The target is a bacterial MmcQ/YjbR family DNA-binding protein.

Target sequence: MDLERARRFALSLPEAAEAPHFNYTSFRVAGKIFATAPPEGTHLHVFVDEEQREAALAIEPGFLEKLHWGKQVLGLRVTLAKAKPKFVESLLRQAWARKAPKRLL

Starting minibinder: SAEDLKEEMLILLITMEGYVAAFMDEVARRADRRQKEEAGPATFDFEEIRRAAASAPREDREELERMLRALERLQERYLRALAAQ

In silico complex, binder last:
């Protein structure tokens, strides 16, 4: 899949918005980031919780890796060229739901 | 909330790591050791991060300085939110 497809899906989520995050692209709901994309357009960072992350890695280790800073693991780094689109879209929905206002859930 | 602010700081640190990966790895290890040994809230030593960023290529330094200022503001808000709990 490519970044444009991921972008279209992220922006299809209720009240999702795109905004700059330094030279990255960010996807936000209620001002809170649920995903980012580095400028090269080759990867997507999806901020899911530990349970969601472990489940996804067990199913699709081929295009997912942990996104961490030191021992702090915050989500998943997606290699878009290898990614199954519907799986990534499911991750994006999960990340969005973690940040969305309760009235949207 | 304090948890949301902590996540925002970590997202920014991951973004900064994209600019200066080799140096930030060392900073990340020290921060992890400190948090484990102190058993307190996550805090980041901005002087360590500033020193690591100073080694970056010239073209990245302005963006890294903007990121560092944003990180400092986020940590101030985070610590205030924790104190209010």
């Amino acid at each position: 899949m490519d970044l444009e497809r991921a972008r279209r899906f992220a922006l299809s989520l209720p009240e999702a918005a795109e905004a700059p995050h330094f030279n990255y692209t960010s996807f936000r709901v209620a001002g809170k980031i649920f995903a980012t994309a580095p400028p090269e357009g080759t990867h997507l960072h999806v901020f899911v919780d530990e349970e969601q992350r472990e489940a996804a890695l067990a199913i699709e280790p081929g295009f997912l890796e942990k996104l961490h800073w030191g021992k702090q693991v915050l989500g998943l780094r997606v290699t878009l060229a290898k990614a199954k689109p519907k799986f990534v879209e499911s991750l994006l929905r999960q990340a969005w739901a973690r940040k969305a206002p309760k009235r949207l859930l | 909330s304090a948890e949301d602010l902590k996540e925002e700081m970590l997202i920014l640190l991951i973004t900064m790591e994209g600019y200066v990966a080799a140096f930030m790895d060392e900073v990340a290890r020290r921060a992890d050791r400190r948090q484990k040994e102190e058993a307190g809230p996550a805090t980041f030593d901005f002087e360590e991060i500033r020193r690591a960023a100073a080694s970056a290529p010239r073209e990245d330094r302005e963006e890294l300085e903007r990121m560092l200022r944003a990180l400092e503001r986020l940590q101030e808000r985070y610590l205030r939110a924790l104190a209010a709990q």

Every structure and change in binding described here is a computed prediction, with no laboratory measurement behind it.

## Trial 1

What happens when the binder's first helix takes the mutation I to V at position 14?

Prediction: Computed binding holds steady, and the starting design remains the current lead. I14 rests against the target's L67, H68 and L74. The shorter valine keeps L74 and exchanges the other two for W69, which the binder's L10 now reaches too. These new contacts may make up for the lost ones.

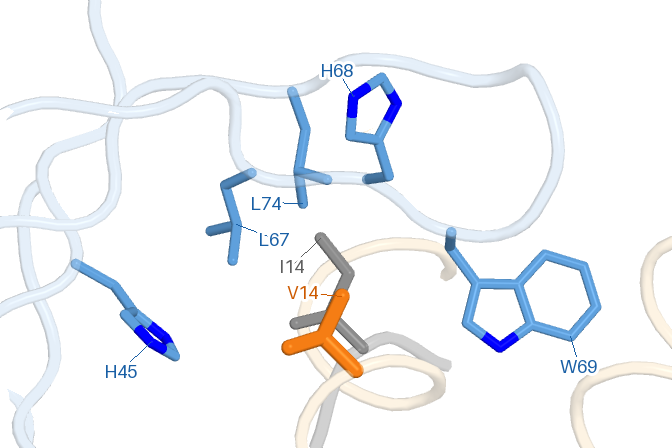
I to V at position 14, with the old side chain gray, the new one orange, and target residues H45, L67, H68, W69 and L74 blue. These views use one predicted model apiece and draw its polar contacts as dashes; the text counts only contacts that most of the models share.

## Trial 2

What does reversing a charge in helix 4 do, with E to K at position 63?

Prediction: Predicted affinity decreases, so the mutation is dropped. E63 lies against the target's F22, whereas lysine hardly reaches that ring. The binder's L10 picks up target W69, but this apparently cannot offset the thinner cover on F22.

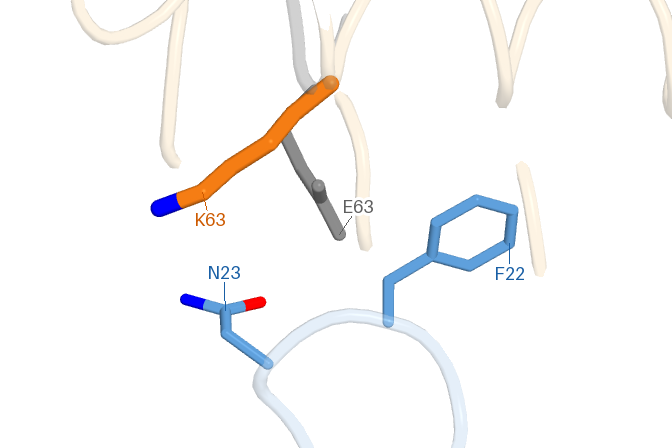
E to K at position 63, beside target F22 and N23.

## Trial 3

How does the binder fare with L to F at position 13 and D to Q at position 32?

Prediction: The pair comes out behind in the prediction and is set aside. In the current lead, L13 in helix 1 touches the target's W69, and D32 in helix 2 meets target K71 and hydrogen bonds to its backbone. The variant cannot be placed reliably on the target. A bulkier residue beside W69 or a disturbed hydrogen bond could be responsible.

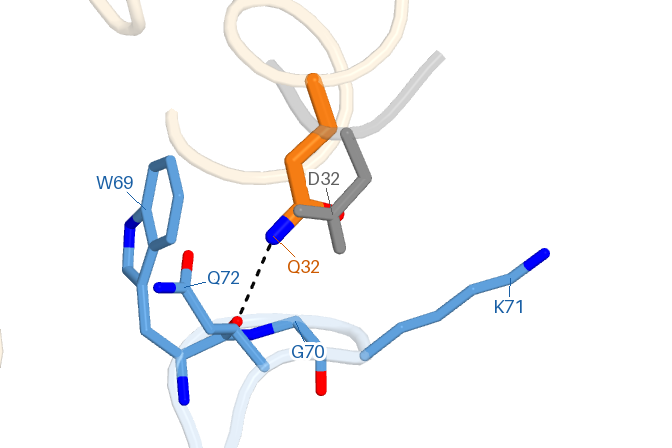
D to Q at position 32, near target W69, G70, K71 and Q72.

## Trial 4

Where do L to S at position 10 and K to V at position 36 take the design?

Prediction: Computed binding goes down, and neither mutation is kept. L10 in helix 1 sits against the target's Q72 and L74. Serine still touches L74 and hydrogen bonds to Q72, but offers much less nonpolar surface. Valine in helix 2 removes a positive charge near target K71 and finds no lasting partner.

The binder's I11 also loses L74, and its D32 loses the hydrogen bond to K71. Lost packing may outweigh the eased repulsion, though the two mutations cannot be judged separately.

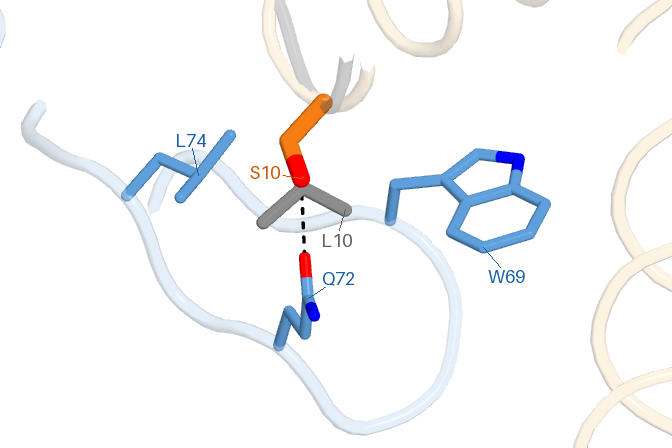
L to S at position 10, with target W69, Q72 and L74.

## Trial 5

What follows from E to D at position 17 together with R to L at position 66?

Prediction: Predicted affinity is essentially unchanged, and the current lead stays. E17 in helix 1 leans on the target's W69, and R66 in helix 4 on target F22. Both replacements are shorter and only graze those rings, which suggests that neither original contact contributes much.

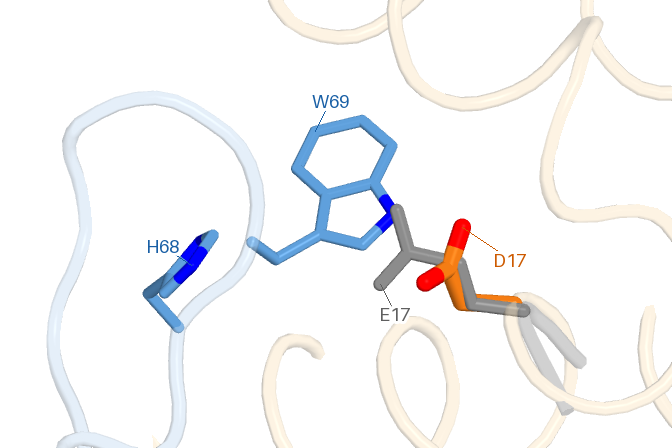
E to D at position 17, next to target H68 and W69.

## Trial 6

Helix 1 now takes D to T at position 4 and L to K at position 12. What is the effect?

Prediction: The variant falls far behind in the prediction and is discarded. D4 forms salt bridges with the target's K32 and K99, while L12 lies against target F22. Threonine has no charge to pair with the lysines, and the new lysine puts a charge where a hydrophobic side chain met the ring. Either could explain the drop, but the modelled complex is too uncertain to show new contacts.

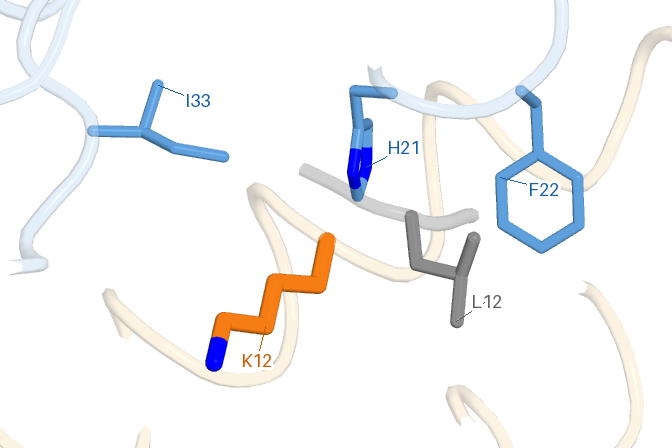
L to K at position 12, near target H21, F22 and I33.

## Trial 7

What about I to W at position 14, combined with E to A at position 63?

Prediction: Computed binding goes down sharply, so the current lead stands. No dependable placement emerges for this variant. The binder's I14 fits against target L67, H68 and L74, and a site that accepts valine may lack room for tryptophan. Alanine also removes most of the side chain that meets target F22, so the loss cannot be assigned to tryptophan alone.

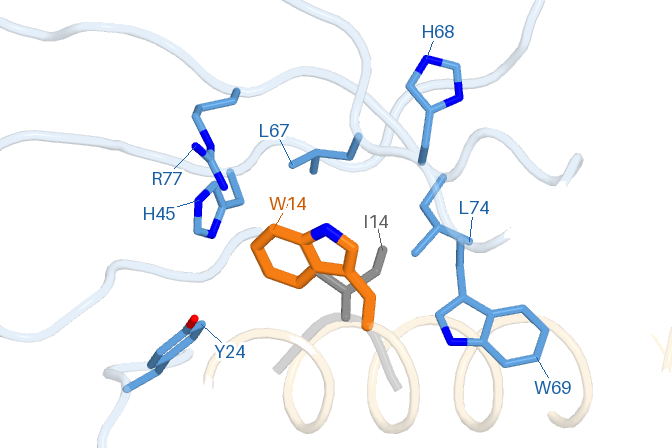
I to W at position 14, among target Y24, H45, L67, H68, W69, L74 and R77.

## Trial 8

Does R to M at position 66 make a difference?

Prediction: The mutation comes out level in the prediction and is not adopted. Methionine only brushes the target's F22, which arginine lies against, and the binder's E63 gains a hydrogen bond to the backbone of target N23. As with leucine, the positive charge here seems dispensable.

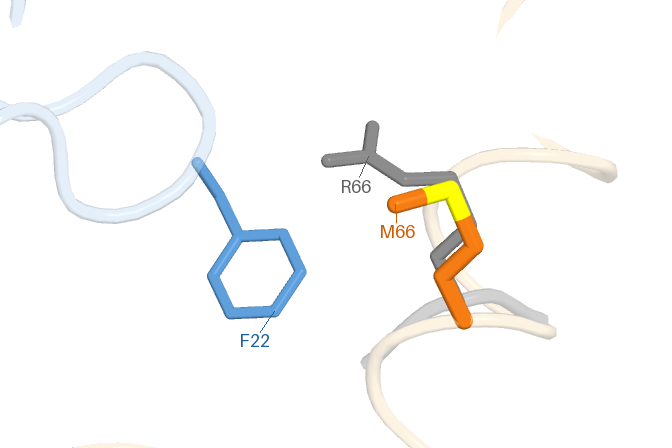
R to M at position 66, beside target F22.

## Trial 9

What does E to D at position 17 do by itself?

Prediction: It is expected neither to help nor to hurt, and the binder keeps E17. Aspartate has the same charge but is one carbon shorter, and it nearly loses touch with the target's W69. With the mutation isolated, this contact again looks minor.

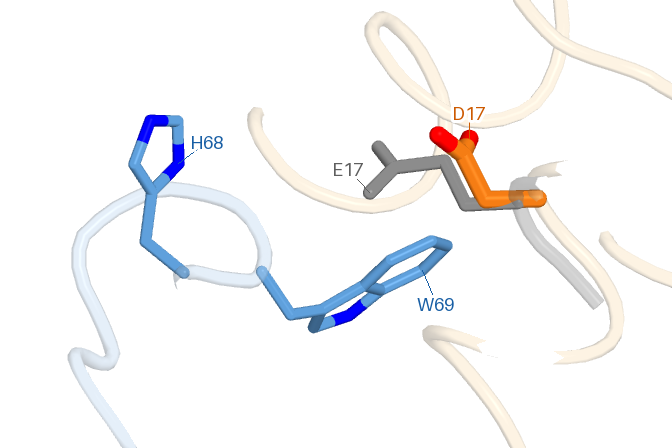
The single mutation E to D at position 17, with target H68 and W69.

## Trial 10

How does helix 1 respond to Y to L at position 19?

Prediction: Computed binding stays about where it was, as does the current lead. The binder's Y19 rests on the target's N23 and hydrogen bonds to it. Leucine has no hydroxyl to offer and makes only faint contact, so that hydrogen bond appears to matter little.

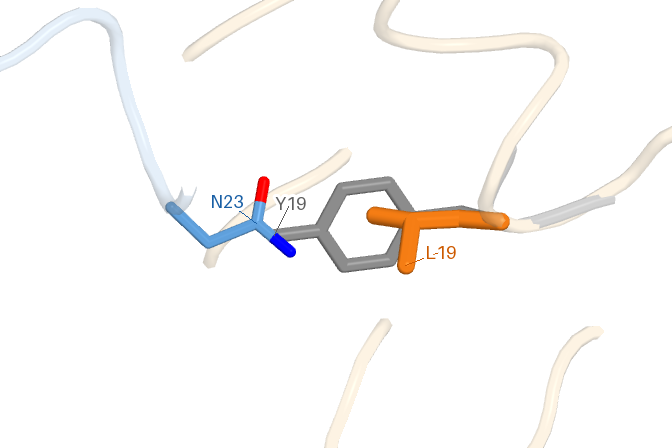
Y to L at position 19, next to target N23.

## Trial 11

What comes of L to A at position 13?

Prediction: This mutation is expected to hurt, and leucine is retained. Alanine still touches the target's W69, and the binder's L10 gains contact with that ring. However, binder I11 slips from target L74, and binder D32 loses its hydrogen bond to the K71 backbone. Leucine's bulk probably helps seat the binder against W69 in a way a methyl group cannot.

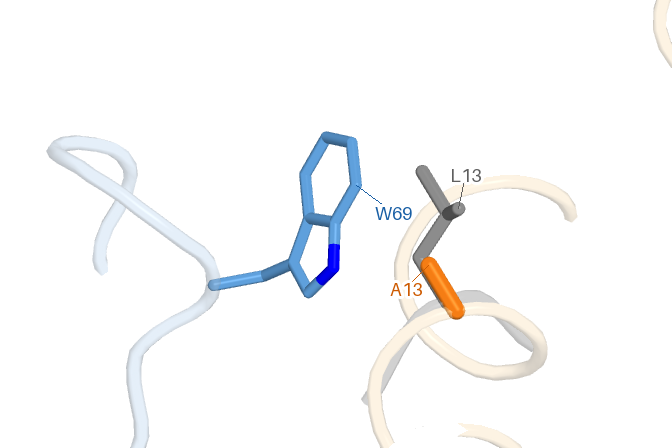
L to A at position 13, beside target W69.

## Trial 12

Where does a polar, uncharged replacement leave things, with R to Q at position 66?

Prediction: Predicted affinity hardly moves, and arginine stays. Like methionine, glutamine only skims the target's F22, while the binder's E63 adds a hydrogen bond to the backbone of target N23. Position 66 seems to tolerate charged, polar and nonpolar side chains alike.

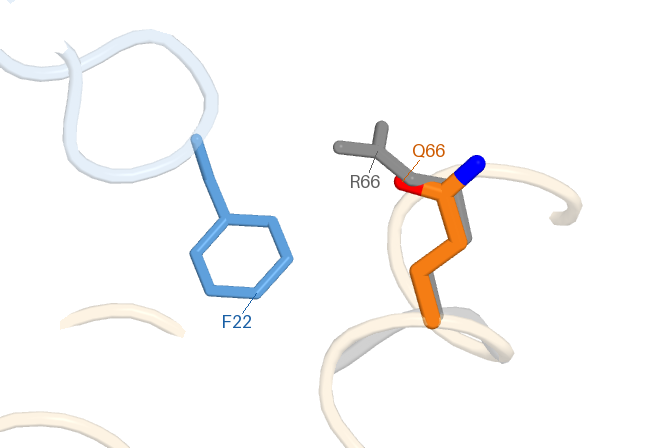
R to Q at position 66, near target F22.

## Trial 13

What do two aspartates bring, E to D at position 7 and M to D at position 67?

Prediction: Predicted affinity decreases steeply, and both are rejected. E7 in helix 1 touches the target's L74 and forms salt bridges with its R98 and K99, while M67 in helix 4 lies on target F22. The variant's position on the target is uncertain. Aspartate may be too short for the salt bridges at 7, and its charge is a poor match for an aromatic face at 67, but their shares of the loss are unknown.

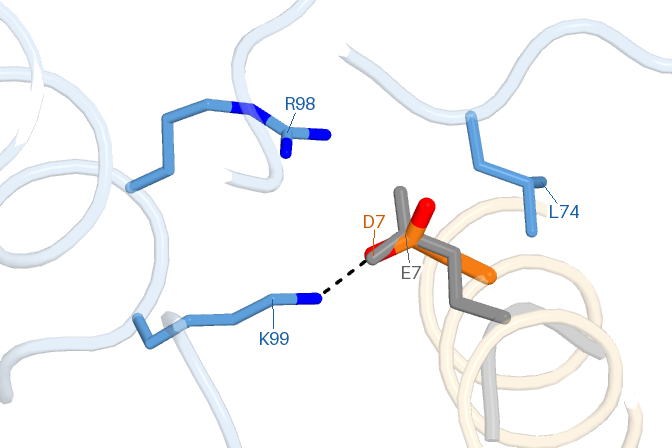
E to D at position 7, with target L74, R98 and K99.

## Trial 14

How does an aromatic ring fare in helix 4, with M to F at position 67?

Prediction: It comes out behind in the prediction, so methionine remains. Phenylalanine still meets the target's F22, but the cost appears elsewhere. Binder I14 loses target H68, binder T15 loses its hydrogen bond to target H21, and binder D32 loses its bond to the K71 backbone. The rigid ring may shift the binder where flexible methionine can adapt.

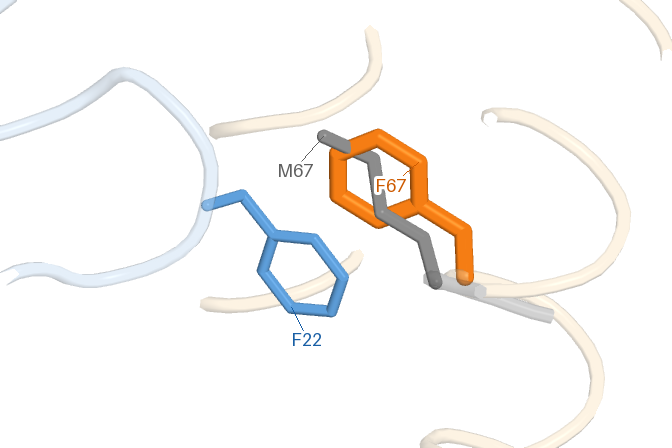
M to F at position 67, beside target F22.

## Trial 15

What results from F to L at position 46 and E to M at position 63?

Prediction: Computed binding goes up, and the design with both mutations becomes the current lead. Position 46, in helix 3, has no consistent contact with the target before or after. Methionine at 63 meets target F22 as glutamate did, but with an uncharged, hydrophobic side chain that plausibly suits the ring better.

The gain comes even though binder I11 loses target L74 and binder Y19 rests less closely on target N23. An indirect effect of L46 is also possible, so neither mutation can take sole credit.

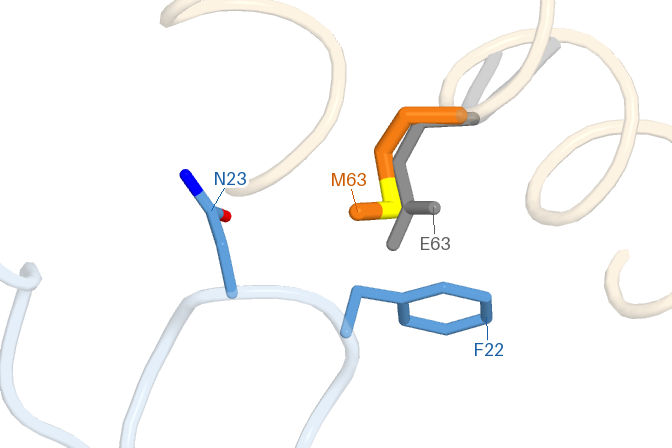
E to M at position 63, with target F22 and N23.

## Trial 16

On this new lead, what is the effect of A to F at position 28 and R to Q at position 66?

Prediction: Predicted affinity decreases, and the pair is left behind. A28 in helix 2 touches the target's W69, and phenylalanine extends to G70 as well. Q66 keeps contact with target F22, and binder L10 gains W69. Yet the binder's V27 and A31 both leave W69, and its D32 loses the hydrogen bond to K71.

The large ring may push helix 2 away. Since Q66 made little difference earlier, F28 is the likelier cause, although it is not tested alone.

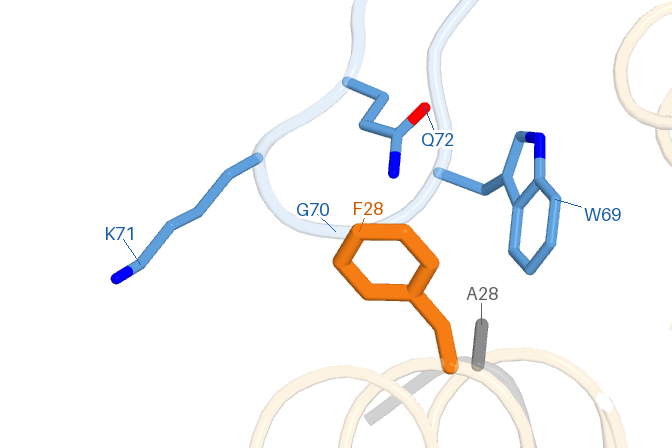
A to F at position 28, near target W69, G70, K71 and Q72.

## Trial 17

What does E to P at position 26, near the start of helix 2, do to the current lead?

Prediction: The variant comes out far ahead in the prediction and becomes the current lead. Neither glutamate nor proline makes lasting contact with the target, so the effect is presumably indirect. Proline restricts the backbone and is often accommodated in a helix's first turn, where it may change how that helix sits.

The binder's L10 gains target W69, and its I11 gains target H21. Binder Y19 rests on target N23 again but loses the hydrogen bond, while binder M24 and V27 leave W69. These exchanges alone do not explain the size of the gain.

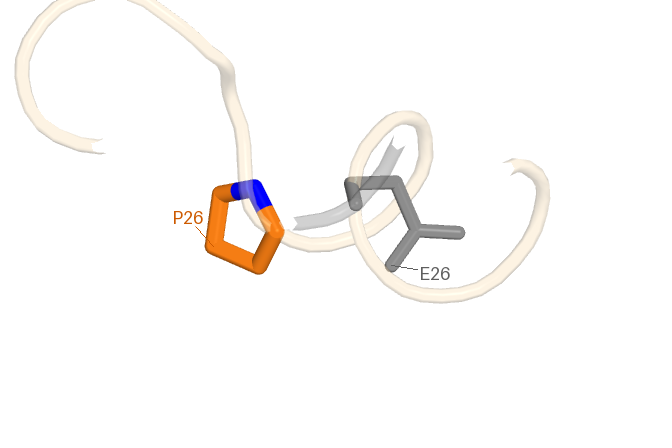
E to P at position 26, with the old binder laid onto the new pose and no target residue close enough to draw.

## What the predictions favor

The best design overall carries E to P at position 26, F to L at position 46 and E to M at position 63. Its predicted binding is far better than that of the start, and its interface is modelled with confidence.

Final sequence: SAEDLKEEMLILLITMEGYVAAFMDPVARRADRRQKEEAGPATFDLEEIRRAAASAPREDREMLERMLRALERLQERYLRALAAQ

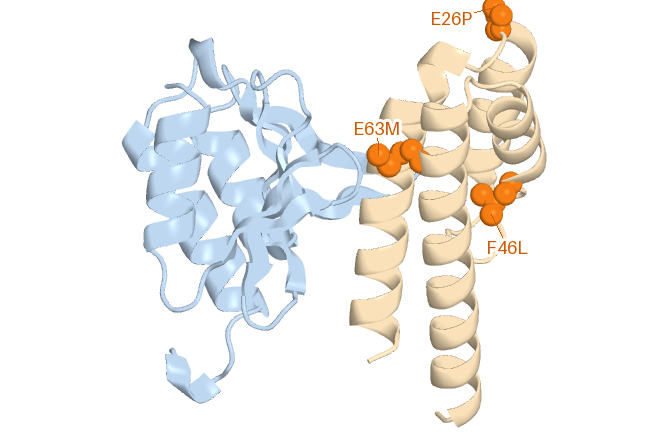
The final complex, with the target pale blue, the binder pale orange and the side chains that differ from the start shown as orange spheres.

Helix 1 carries most of this interface. The predictions favor medium-sized hydrophobic side chains at binder positions 10, 11, 13 and 14, which together cover the target's H21, I33, F47, L67, W69 and L74. Valine also serves at 14. The acidic D4 and E7 pair with target K32, R98 and K99, while K6 and T15 hydrogen bond to target Q72 and H21.

Target F22 appears to suit leucine at binder position 12 and flexible methionines at 63 and 67. Positions 17, 19 and 66 tolerate the replacements tried. Away from the contacts, proline at 26 is strongly favored, and leucine at 46 is supported only alongside M63.

The predictions argue against alanine at 13, lysine at 63 and phenylalanine at 67. On the less certain evidence of paired mutations, they also discourage large rings at 13, 14 and 28, serine at 10, alanine at 63, a charge at 12 or 67, and neutralizing D4 or shortening E7.